# Editing a minibinder against a methyltransferase-type DNA-binding domain

The target was an Actinomycetota protein containing a methylated-DNA-[protein]-cysteine S-methyltransferase DNA-binding domain. Its site combined acidic side chains with a small nonpolar patch, spread over helices and loops.

Target sequence: MPDESSTLPLPGGGHAEPPDRLSPFQQHVVEVVEAIAPGELVTYGEVALEAGHPGAAQAVANVLRRVPGLPWWRVLPEGGRLYHQHREVAAPLLRAEGHRIDETGRVHPVDSTAR

Starting 66-residue binder: MSDEERRRRAAQVARNIKTVAEHIEELEEKLRRGELRGGARASGKRKLGREKKALSGLIDEFESLL

Modelled complex:
């Protein structure tokens, strides 16, 4: 069966570490993730691509685990479905930003102008 | 860095340029065709901006390896 440890642990709270202890790629990942706006959703693969390293989604996940203070809940697996272990913490954060999470764990944007 | 290492790195950067540029083209096409609407359109435009910045950085890196 697949490795269950591949599910991302939640990052710790606190201040971000100084970027000089991160590789240039890791620094780009931090910059990309910090630029994700409330109400925006991006996949791990999209972050890797935006950091200039397409295909490096696992390395993005590793950065989110190491670097506190990032809006990690805005970064989703391919397909937009929350990992089971993230749902308890991520769902309220995502709902506060206007998203809905359906019964399968898929995150949907809420059109804030819809009646 | 040896000449061989530099050439290997440049080849990898060139592959990344190709992949990012293709993704940009696909996203521009979706925006042009109206396939993204409302919040998805706004998010798509923001992603496009970040991808273009990534492409510019990759081109700069490639040029530094010549």
């Amino acid at each position: 069966m697949p490795d269950e440890s591949s599910t991302l642990p939640l990052p710790g709270g606190g201040h971000a570490e100084p970027p000089d202890r991160l590789s240039p790629f890791q620094q780009h990942v931090v910059e990309v993730v910090e630029a994700i706006a409330p109400g925006e959703l991006v996949t791990y693969g999209e972050v890797a691509l935006e950091a200039g390293h397409p295909g490096a989604a696992q390395a993005v996940a590793n950065v989110l685990r190491r670097v506190p203070g990032l809006p990690w809940w805005r970064v989703l697996p391919e397909g937009g479905r929350l990992y089971h272990q993230h749902r308890e913490v991520a769902a309220p954060l995502l709902r506060a930003e206007g998203h809905r999470i359906d019964e399968t764990g898929r995150v949907h944007p809420v059109d804030s102008t819809a009646r | 860095m040896s000449d061989e290492e530099r050439r290997r790195r440049a080849a990898q950067v060139a592959r990344n340029i190709k992949t990012v540029a293709e993704h940009i083209e696909e996203l521009e096409e979706k925006l042009r065709r109206g396939e993204l609407r409302g919040g998805a359109r706004a998010s798509g435009k923001r992603k496009l901006g970040r991808e273009k910045k990534a492409l510019s950085g990759l081109i700069d890196e490639f040029e530094s390896l010549l």

On binder helix 1, Asn16, Thr19 and Val20 gathered around target Pro54, while Val20 and His23 met target Leu49. On helix 2, Arg46, Lys47 and Arg50 formed salt bridges with the target's Glu40, Glu46 and Glu50 cluster.

All structures and binding effects here were computed, not measured. Each trial edited the baseline, meaning the best binder up to that point.

## Trial 1: Asn16 to Ser, Lys47 to Gln, Leu58 to Met

Predicted affinity fell sharply, and no reliable pose emerged. Lys47 had paired with target Glu46 and hydrogen-bonded to the Leu41 backbone. Neutral glutamine cannot form that salt bridge, although the other two edits, both beside target Gly52, may also have mattered.

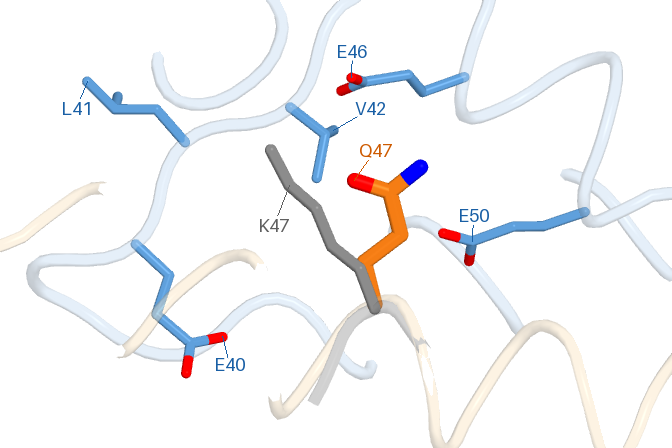
Lys47 to Gln near target Leu41 and Glu46, with the old side chain gray, the new one orange and target residues blue. Here and below, any dashes link polar atoms that lie close in one sampled model; the text goes by what most predictions agree on, which may be fewer bonds.

## Trial 2: Asn16 to Asp, His23 to Tyr, Ser43 to Ala

These edits were predicted to weaken binding greatly, leaving the binder's placement uncertain. Asn16 had hydrogen-bonded to the backbone of target Gly52. Aspartate lacks the amide donor and brings negative charge toward an acidic site, making it a plausible suspect among the three.

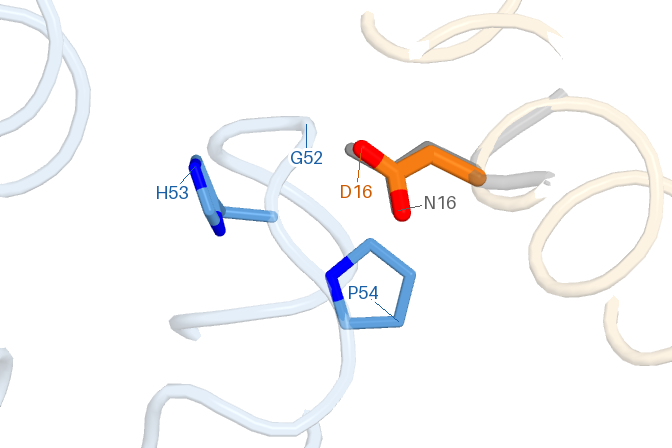
Asn16 to Asp, overlaid on the baseline pose near target Gly52 and Pro54.

## Trial 3: Asn16 to Leu, Ser43 to His, Lys47 to His

By the model, this variant was far less likely to bind and had no dependable pose. Leucine has no side-chain hydrogen bond to offer target Gly52, and a short, mostly neutral histidine is probably a poor substitute for lysine opposite target Glu46. Ser43 had only grazed the target.

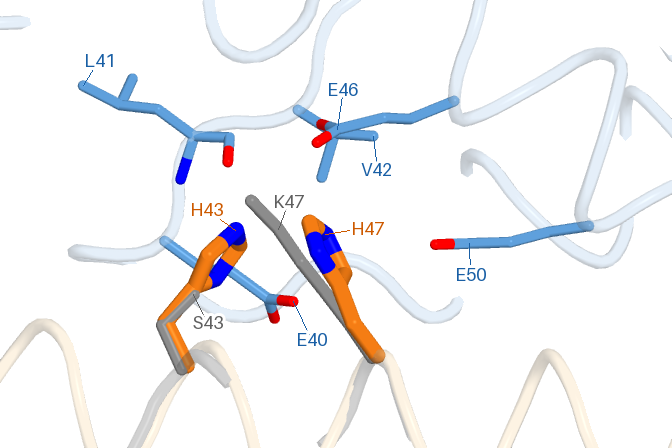
Lys47 to His and Ser43 to His, overlaid on the baseline pose near target Glu40 and Glu46.

## Trial 4: Asn16 to Trp, Arg46 to Asp, Lys47 to His

The predicted effect was strongly negative. With no trustworthy complex, the old contacts are the only guide: aspartate put a like charge where Arg46 had paired with target Glu40, and the neighboring lysine's charge went too. Tryptophan may also have crowded target Pro54.

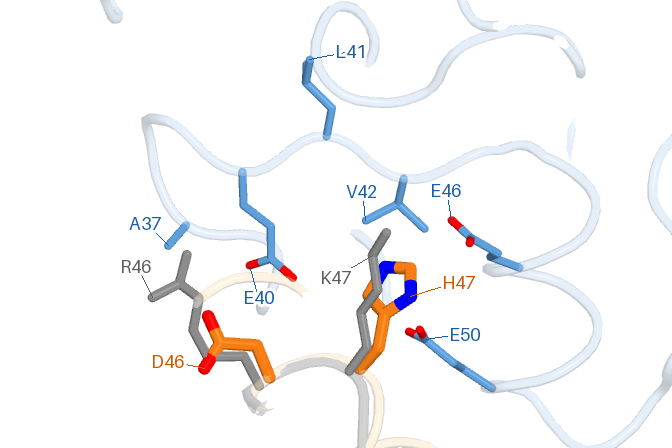
Lys47 to His and Arg46 to Asp, overlaid on the baseline pose near target Glu40 and Glu46.

## Trial 5: Arg9 to Thr, Lys47 to Tyr, Glu51 to Lys

This set was expected to reduce affinity greatly and could not be placed reliably. Lysine at 51 looks sensible, since binder Glu51 sat close to target Glu50. Any benefit may have been outweighed by losing the Lys47 salt bridge. Arg9 had only brushed target His53.

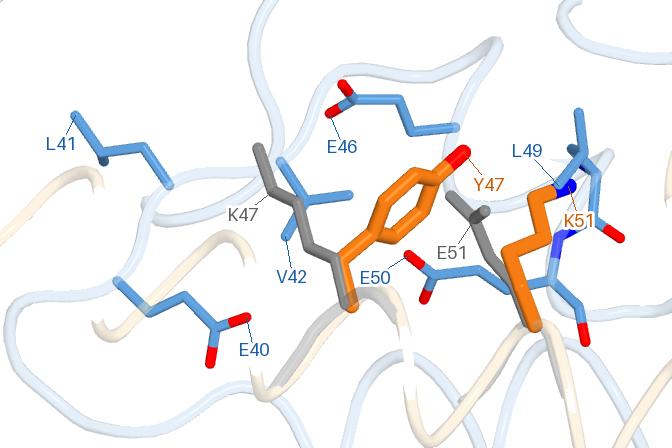
Lys47 to Tyr and Glu51 to Lys, overlaid on the baseline pose near target Glu46 and Glu50.

## Trial 6: Glu51 to Gln, Ala54 to Ile, Leu58 to Arg

Predicted affinity was about unchanged, so the baseline stayed. Gln51 hydrogen-bonded to target Glu50, Ile54 met target Val32, and Arg58 lay against target His28 while pairing with Glu31. However, the binder shifted: Asn16 and Thr19 left target Pro54, and the Gly52 hydrogen bond broke. Gains on one helix apparently offset losses on the other.

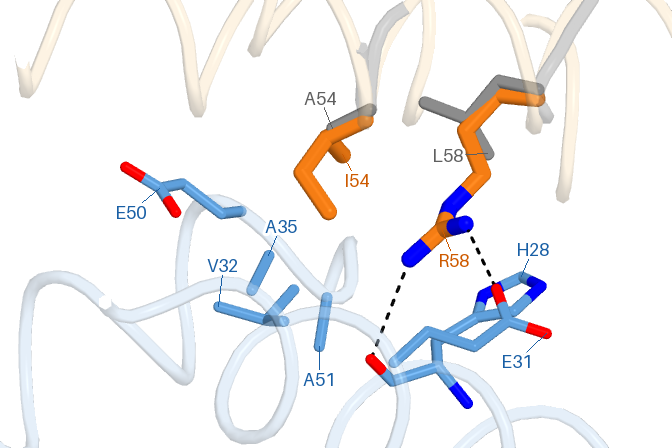
Leu58 to Arg and Ala54 to Ile near target His28, Glu31 and Val32, with the old binder overlaid on the new pose.

## Trial 7: Thr19 to Val, His23 to Lys, Ser64 to Ala

Binding was predicted to be much weaker, with no convincing pose. His23 had rested on target Leu49, which a flexible lysine may cover less well than a ring. Valine preserved threonine's branching beside target Pro54 but removed its hydroxyl. Ser64 had no regular target partner.

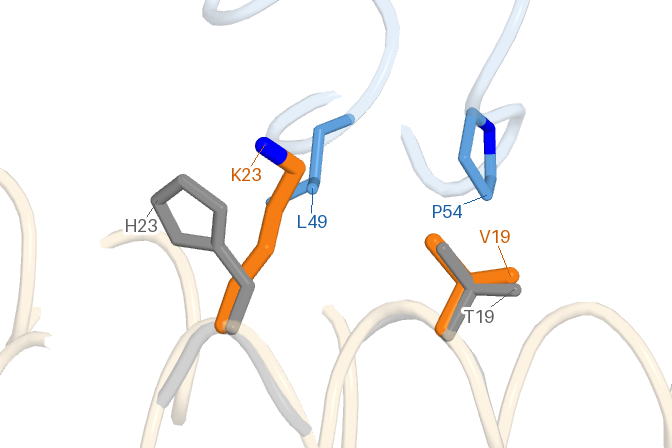
His23 to Lys and Thr19 to Val, overlaid on the baseline pose near target Leu49 and Pro54.

## Trial 8: His23 to Tyr, Arg41 to Glu, Gly57 to Arg

Predicted affinity rose sharply, and all three edits entered the baseline. Where Gly57 had made no lasting contact, arginine reached from helix 2 to lie against target His28 and form a salt bridge with Glu31. Tyr23 kept a ring on target Leu49, position 41 stayed off the interface, and Arg46 lost its salt bridge to target Glu40. Extending the interface through Arg57 is the likeliest explanation, though that edit was not tested alone.

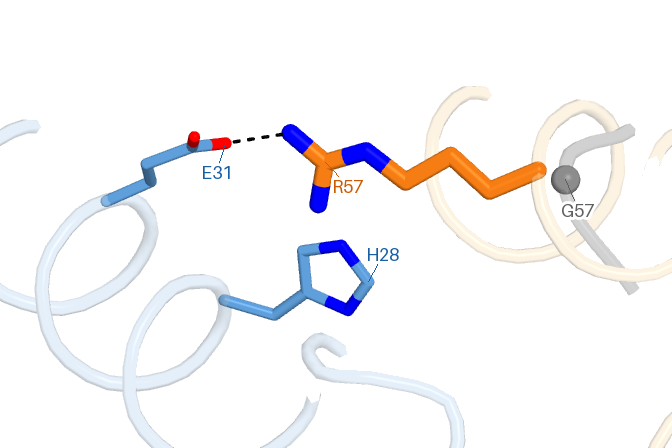
Gly57 to Arg beside target His28 and Glu31.

## Trial 9: Asn16 to Thr, Gly39 to Lys, Leu58 to Asn

Against the new baseline, the predicted effect was strongly negative and the pose unresolved. Asn16 and Leu58 had both contacted target Gly52, so shortening one and making the other polar may have loosened the grip on that loop. Gly39 had only skimmed target Ser112.

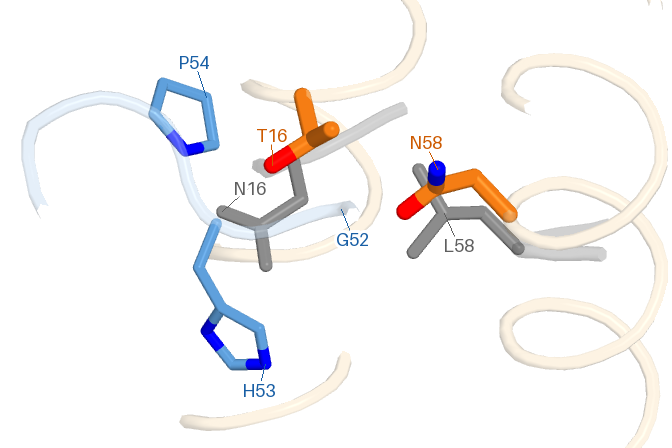
Asn16 to Thr and Leu58 to Asn near target Gly52 and Pro54.

## Trial 10: Asn16 to Asp, Gly38 to Asn, Arg46 to Lys

The model made this variant much less likely to bind and gave it no firm placement. Aspartate again replaced the amide beside target Gly52. Lysine kept the charge at 46 but perhaps not arginine's fit against target Ala37 and Glu40, while losing Gly38 may have constrained the binder's loop.

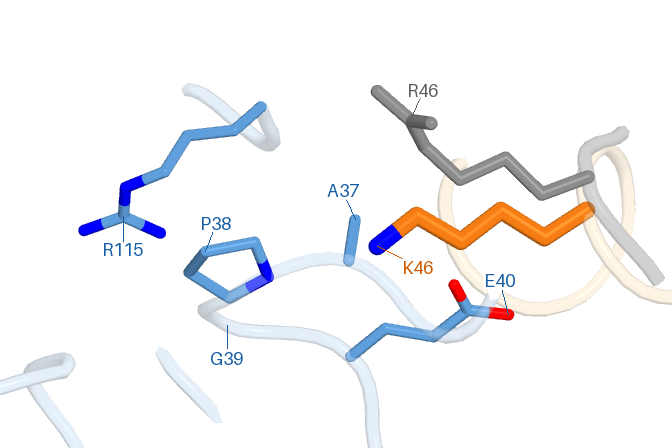
Arg46 to Lys, overlaid on the baseline pose near target Ala37 and Glu40.

## Trial 11: Val20 to Ala, Arg50 to Met, Leu58 to Phe

Predicted affinity dropped steeply, without a credible complex. Arg50 had bridged target Glu40 and Glu50, which uncharged methionine cannot do. Alanine also offered less nonpolar surface than Val20 to target Leu49 and Pro54, so both helices probably suffered.

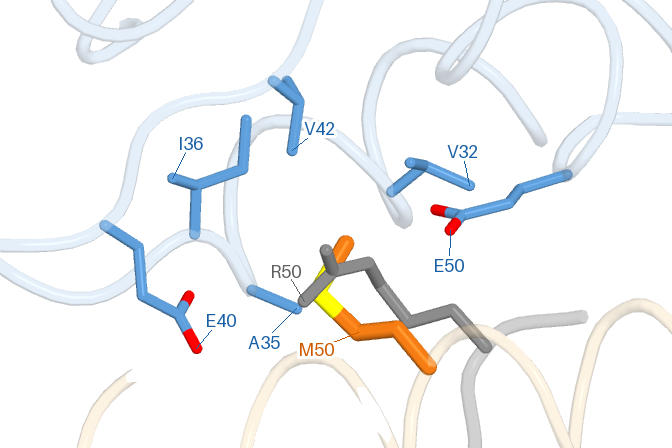
Arg50 to Met near target Glu40 and Glu50.

## Trial 12: Thr19 to Met, Ala42 to Phe, Arg50 to Trp

These edits were expected to reduce affinity severely, and no clear pose resulted. Tryptophan put a bulky neutral ring where arginine had served two target carboxylates. Methionine may have been too long beside target Pro54, whereas Ala42 had been outside the interface.

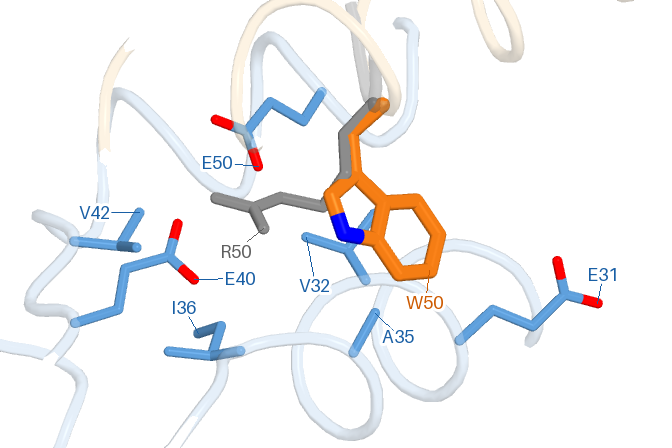
Arg50 to Trp, overlaid on the baseline pose near target Val32, Glu40 and Glu50.

## Trial 13: Thr19 to Val, Tyr23 to Arg, Lys53 to Arg

Binding was predicted to weaken greatly, with the pose left uncertain. As in trial 7, valine at 19 accompanied a basic chain replacing the ring on target Leu49, so their effects cannot be separated. Lys53 had scarcely reached target Glu31.

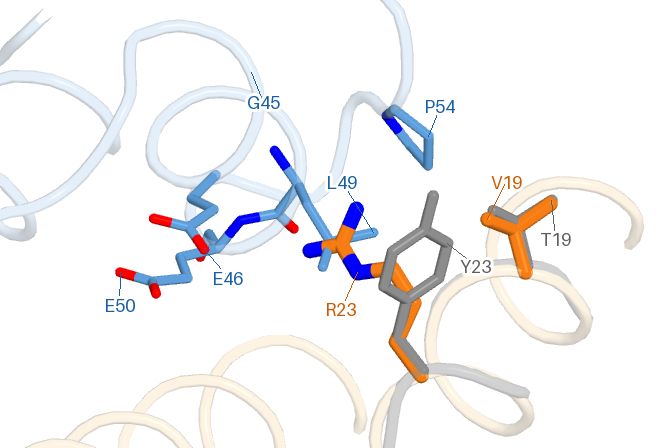
Tyr23 to Arg and Thr19 to Val, overlaid on the baseline pose near target Leu49 and Pro54.

## Trial 14: Glu51 to Lys, Lys53 to Arg, Leu58 to Phe

Predicted affinity fell a long way. Lys51 did form salt bridges with target Glu46 and Glu50, and Phe58 lay against target Glu50 and Gly52, while Arg53 stayed peripheral. But the binder moved, taking Thr19 and Val20 off target Pro54. Extra charge pairs apparently could not compensate for the altered fit.

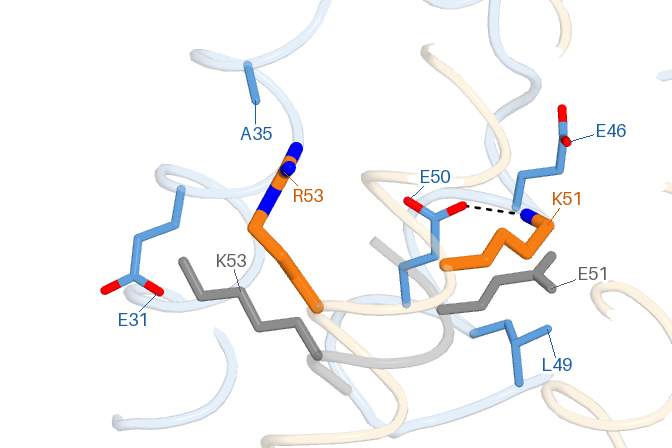
Glu51 to Lys and Lys53 to Arg near target Ala35, Glu46 and Glu50.

## Trial 15: Glu26 to Ser, Arg37 to Ser, Glu51 to Thr

This set was predicted to strengthen binding and became the baseline. Small, neutral Thr51 settled against target Glu50, removing a like-charge pairing. Tyr23 gained contact with target Glu46 and Glu50, including a hydrogen bond to the latter.

Those gains plausibly outweighed the loss of the Asn16 hydrogen bond and some packing by Arg46 and Ala54. Ser26 had no regular partner and Ser37 only brushed target Asp111, but neither can be ruled out as a contributor.

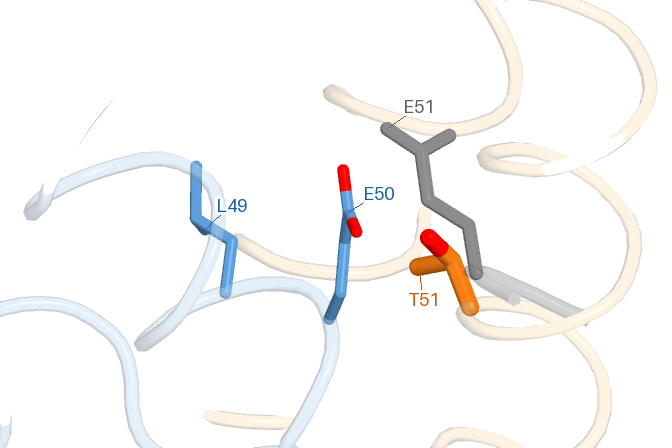
Glu51 to Thr beside target Leu49 and Glu50.

## Trial 16: Ser43 to Ala, Ser56 to Ala, Glu63 to Ile

The predicted effect was roughly neutral, and the edits were not kept. Alanine lost the Ser43 hydrogen bond to target Glu40 but still rested against that residue. Binder positions 56 and 63 made no consistent contact before or after.

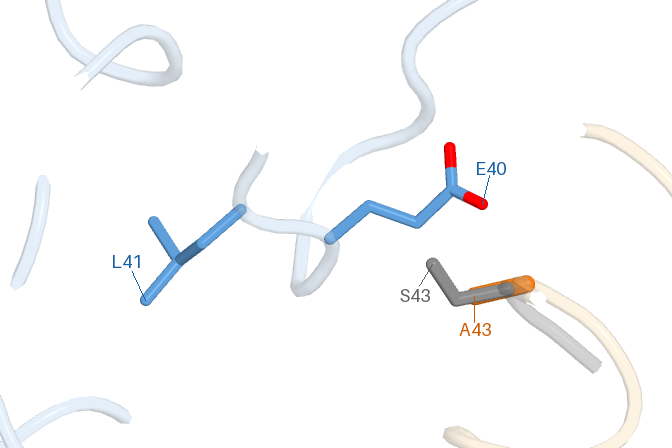
Ser43 to Ala beside target Glu40 and Leu41.

## Trial 17: Glu25 to Arg, Ser43 to Ala, Asp60 to Glu

Predicted affinity again held about level, leaving the baseline in place. Ala43 stayed against target Glu40, and the other edits lay off the interface. Two similar results suggest that the serine hydroxyl contributed little.

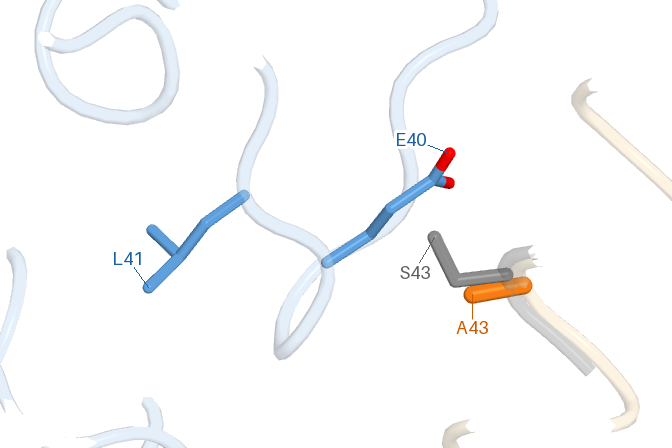
Ser43 to Ala with target Glu40 and Leu41.

## Trial 18: Tyr23 to Arg, Ala54 to Leu, Leu58 to Met

By the model, this variant was far less likely to bind. Arg23 paired with target Glu46 and still touched Leu49, but lost tyrosine's packing and hydrogen bond with Glu50. Leu54 gained contact with target Glu50 and Gly52, while Met58 hardly reached Gly52 and binder Val20 left target Pro54. A new salt bridge again seemed a poor trade for the existing fit.

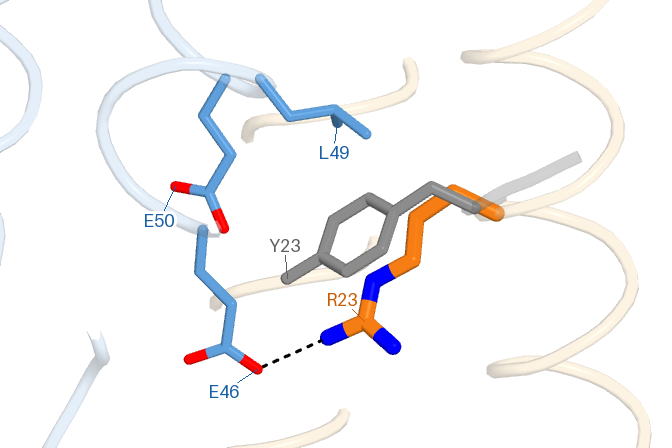
Tyr23 to Arg near target Glu46, Leu49 and Glu50.

## The resulting design

The best design came from trial 15, with predicted binding far stronger than at the start. It carried His23 to Tyr, Glu26 to Ser, Arg37 to Ser, Arg41 to Glu, Glu51 to Thr and Gly57 to Arg, and its interface was modeled with confidence.

Final sequence: MSDEERRRRAAQVARNIKTVAEYIESLEEKLRRGELSGGAEASGKRKLGRTKKALSRLIDEFESLL

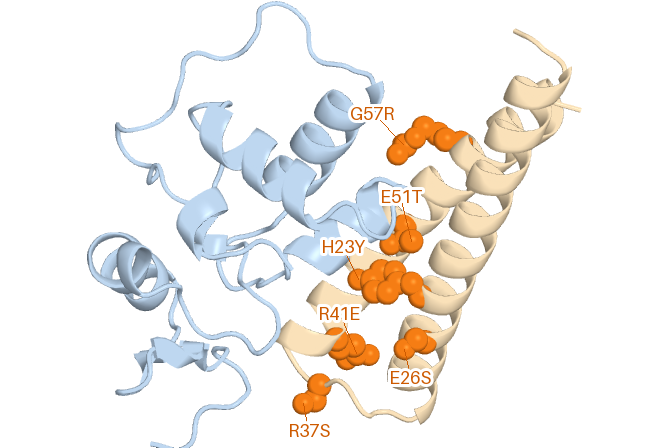
The final complex, with the target pale blue, the binder pale orange and side chains differing from the start as orange spheres.

## What this target wants from a binder

On helix 1, the predictions favored compact side chains (Asn16, Thr19, Val20) around target Pro54. At 23 they favored tyrosine, whose ring and hydroxyl could both cover target Leu49 and hydrogen-bond to Glu50.

On helix 2, they favored long basic side chains in particular places: Lys47 opposite target Glu46, Arg50 between target Glu40 and Glu50, and Arg57, which ended up hydrogen-bonded to target His28 and the Ala51 backbone. Neutral Thr51 suited target Glu50, Leu58 covered target Gly52, and the backbone of binder Gly39 and Ala40 hydrogen-bonded to target Asp111.

The predictions disfavored variants that replaced Asn16, removed the charge at 47 or 50, or put a basic chain at 23 or 51. Because the edits came in threes, these preferences are inferences. New salt bridges brought no predicted gain when packing on target Pro54 was disturbed along the way.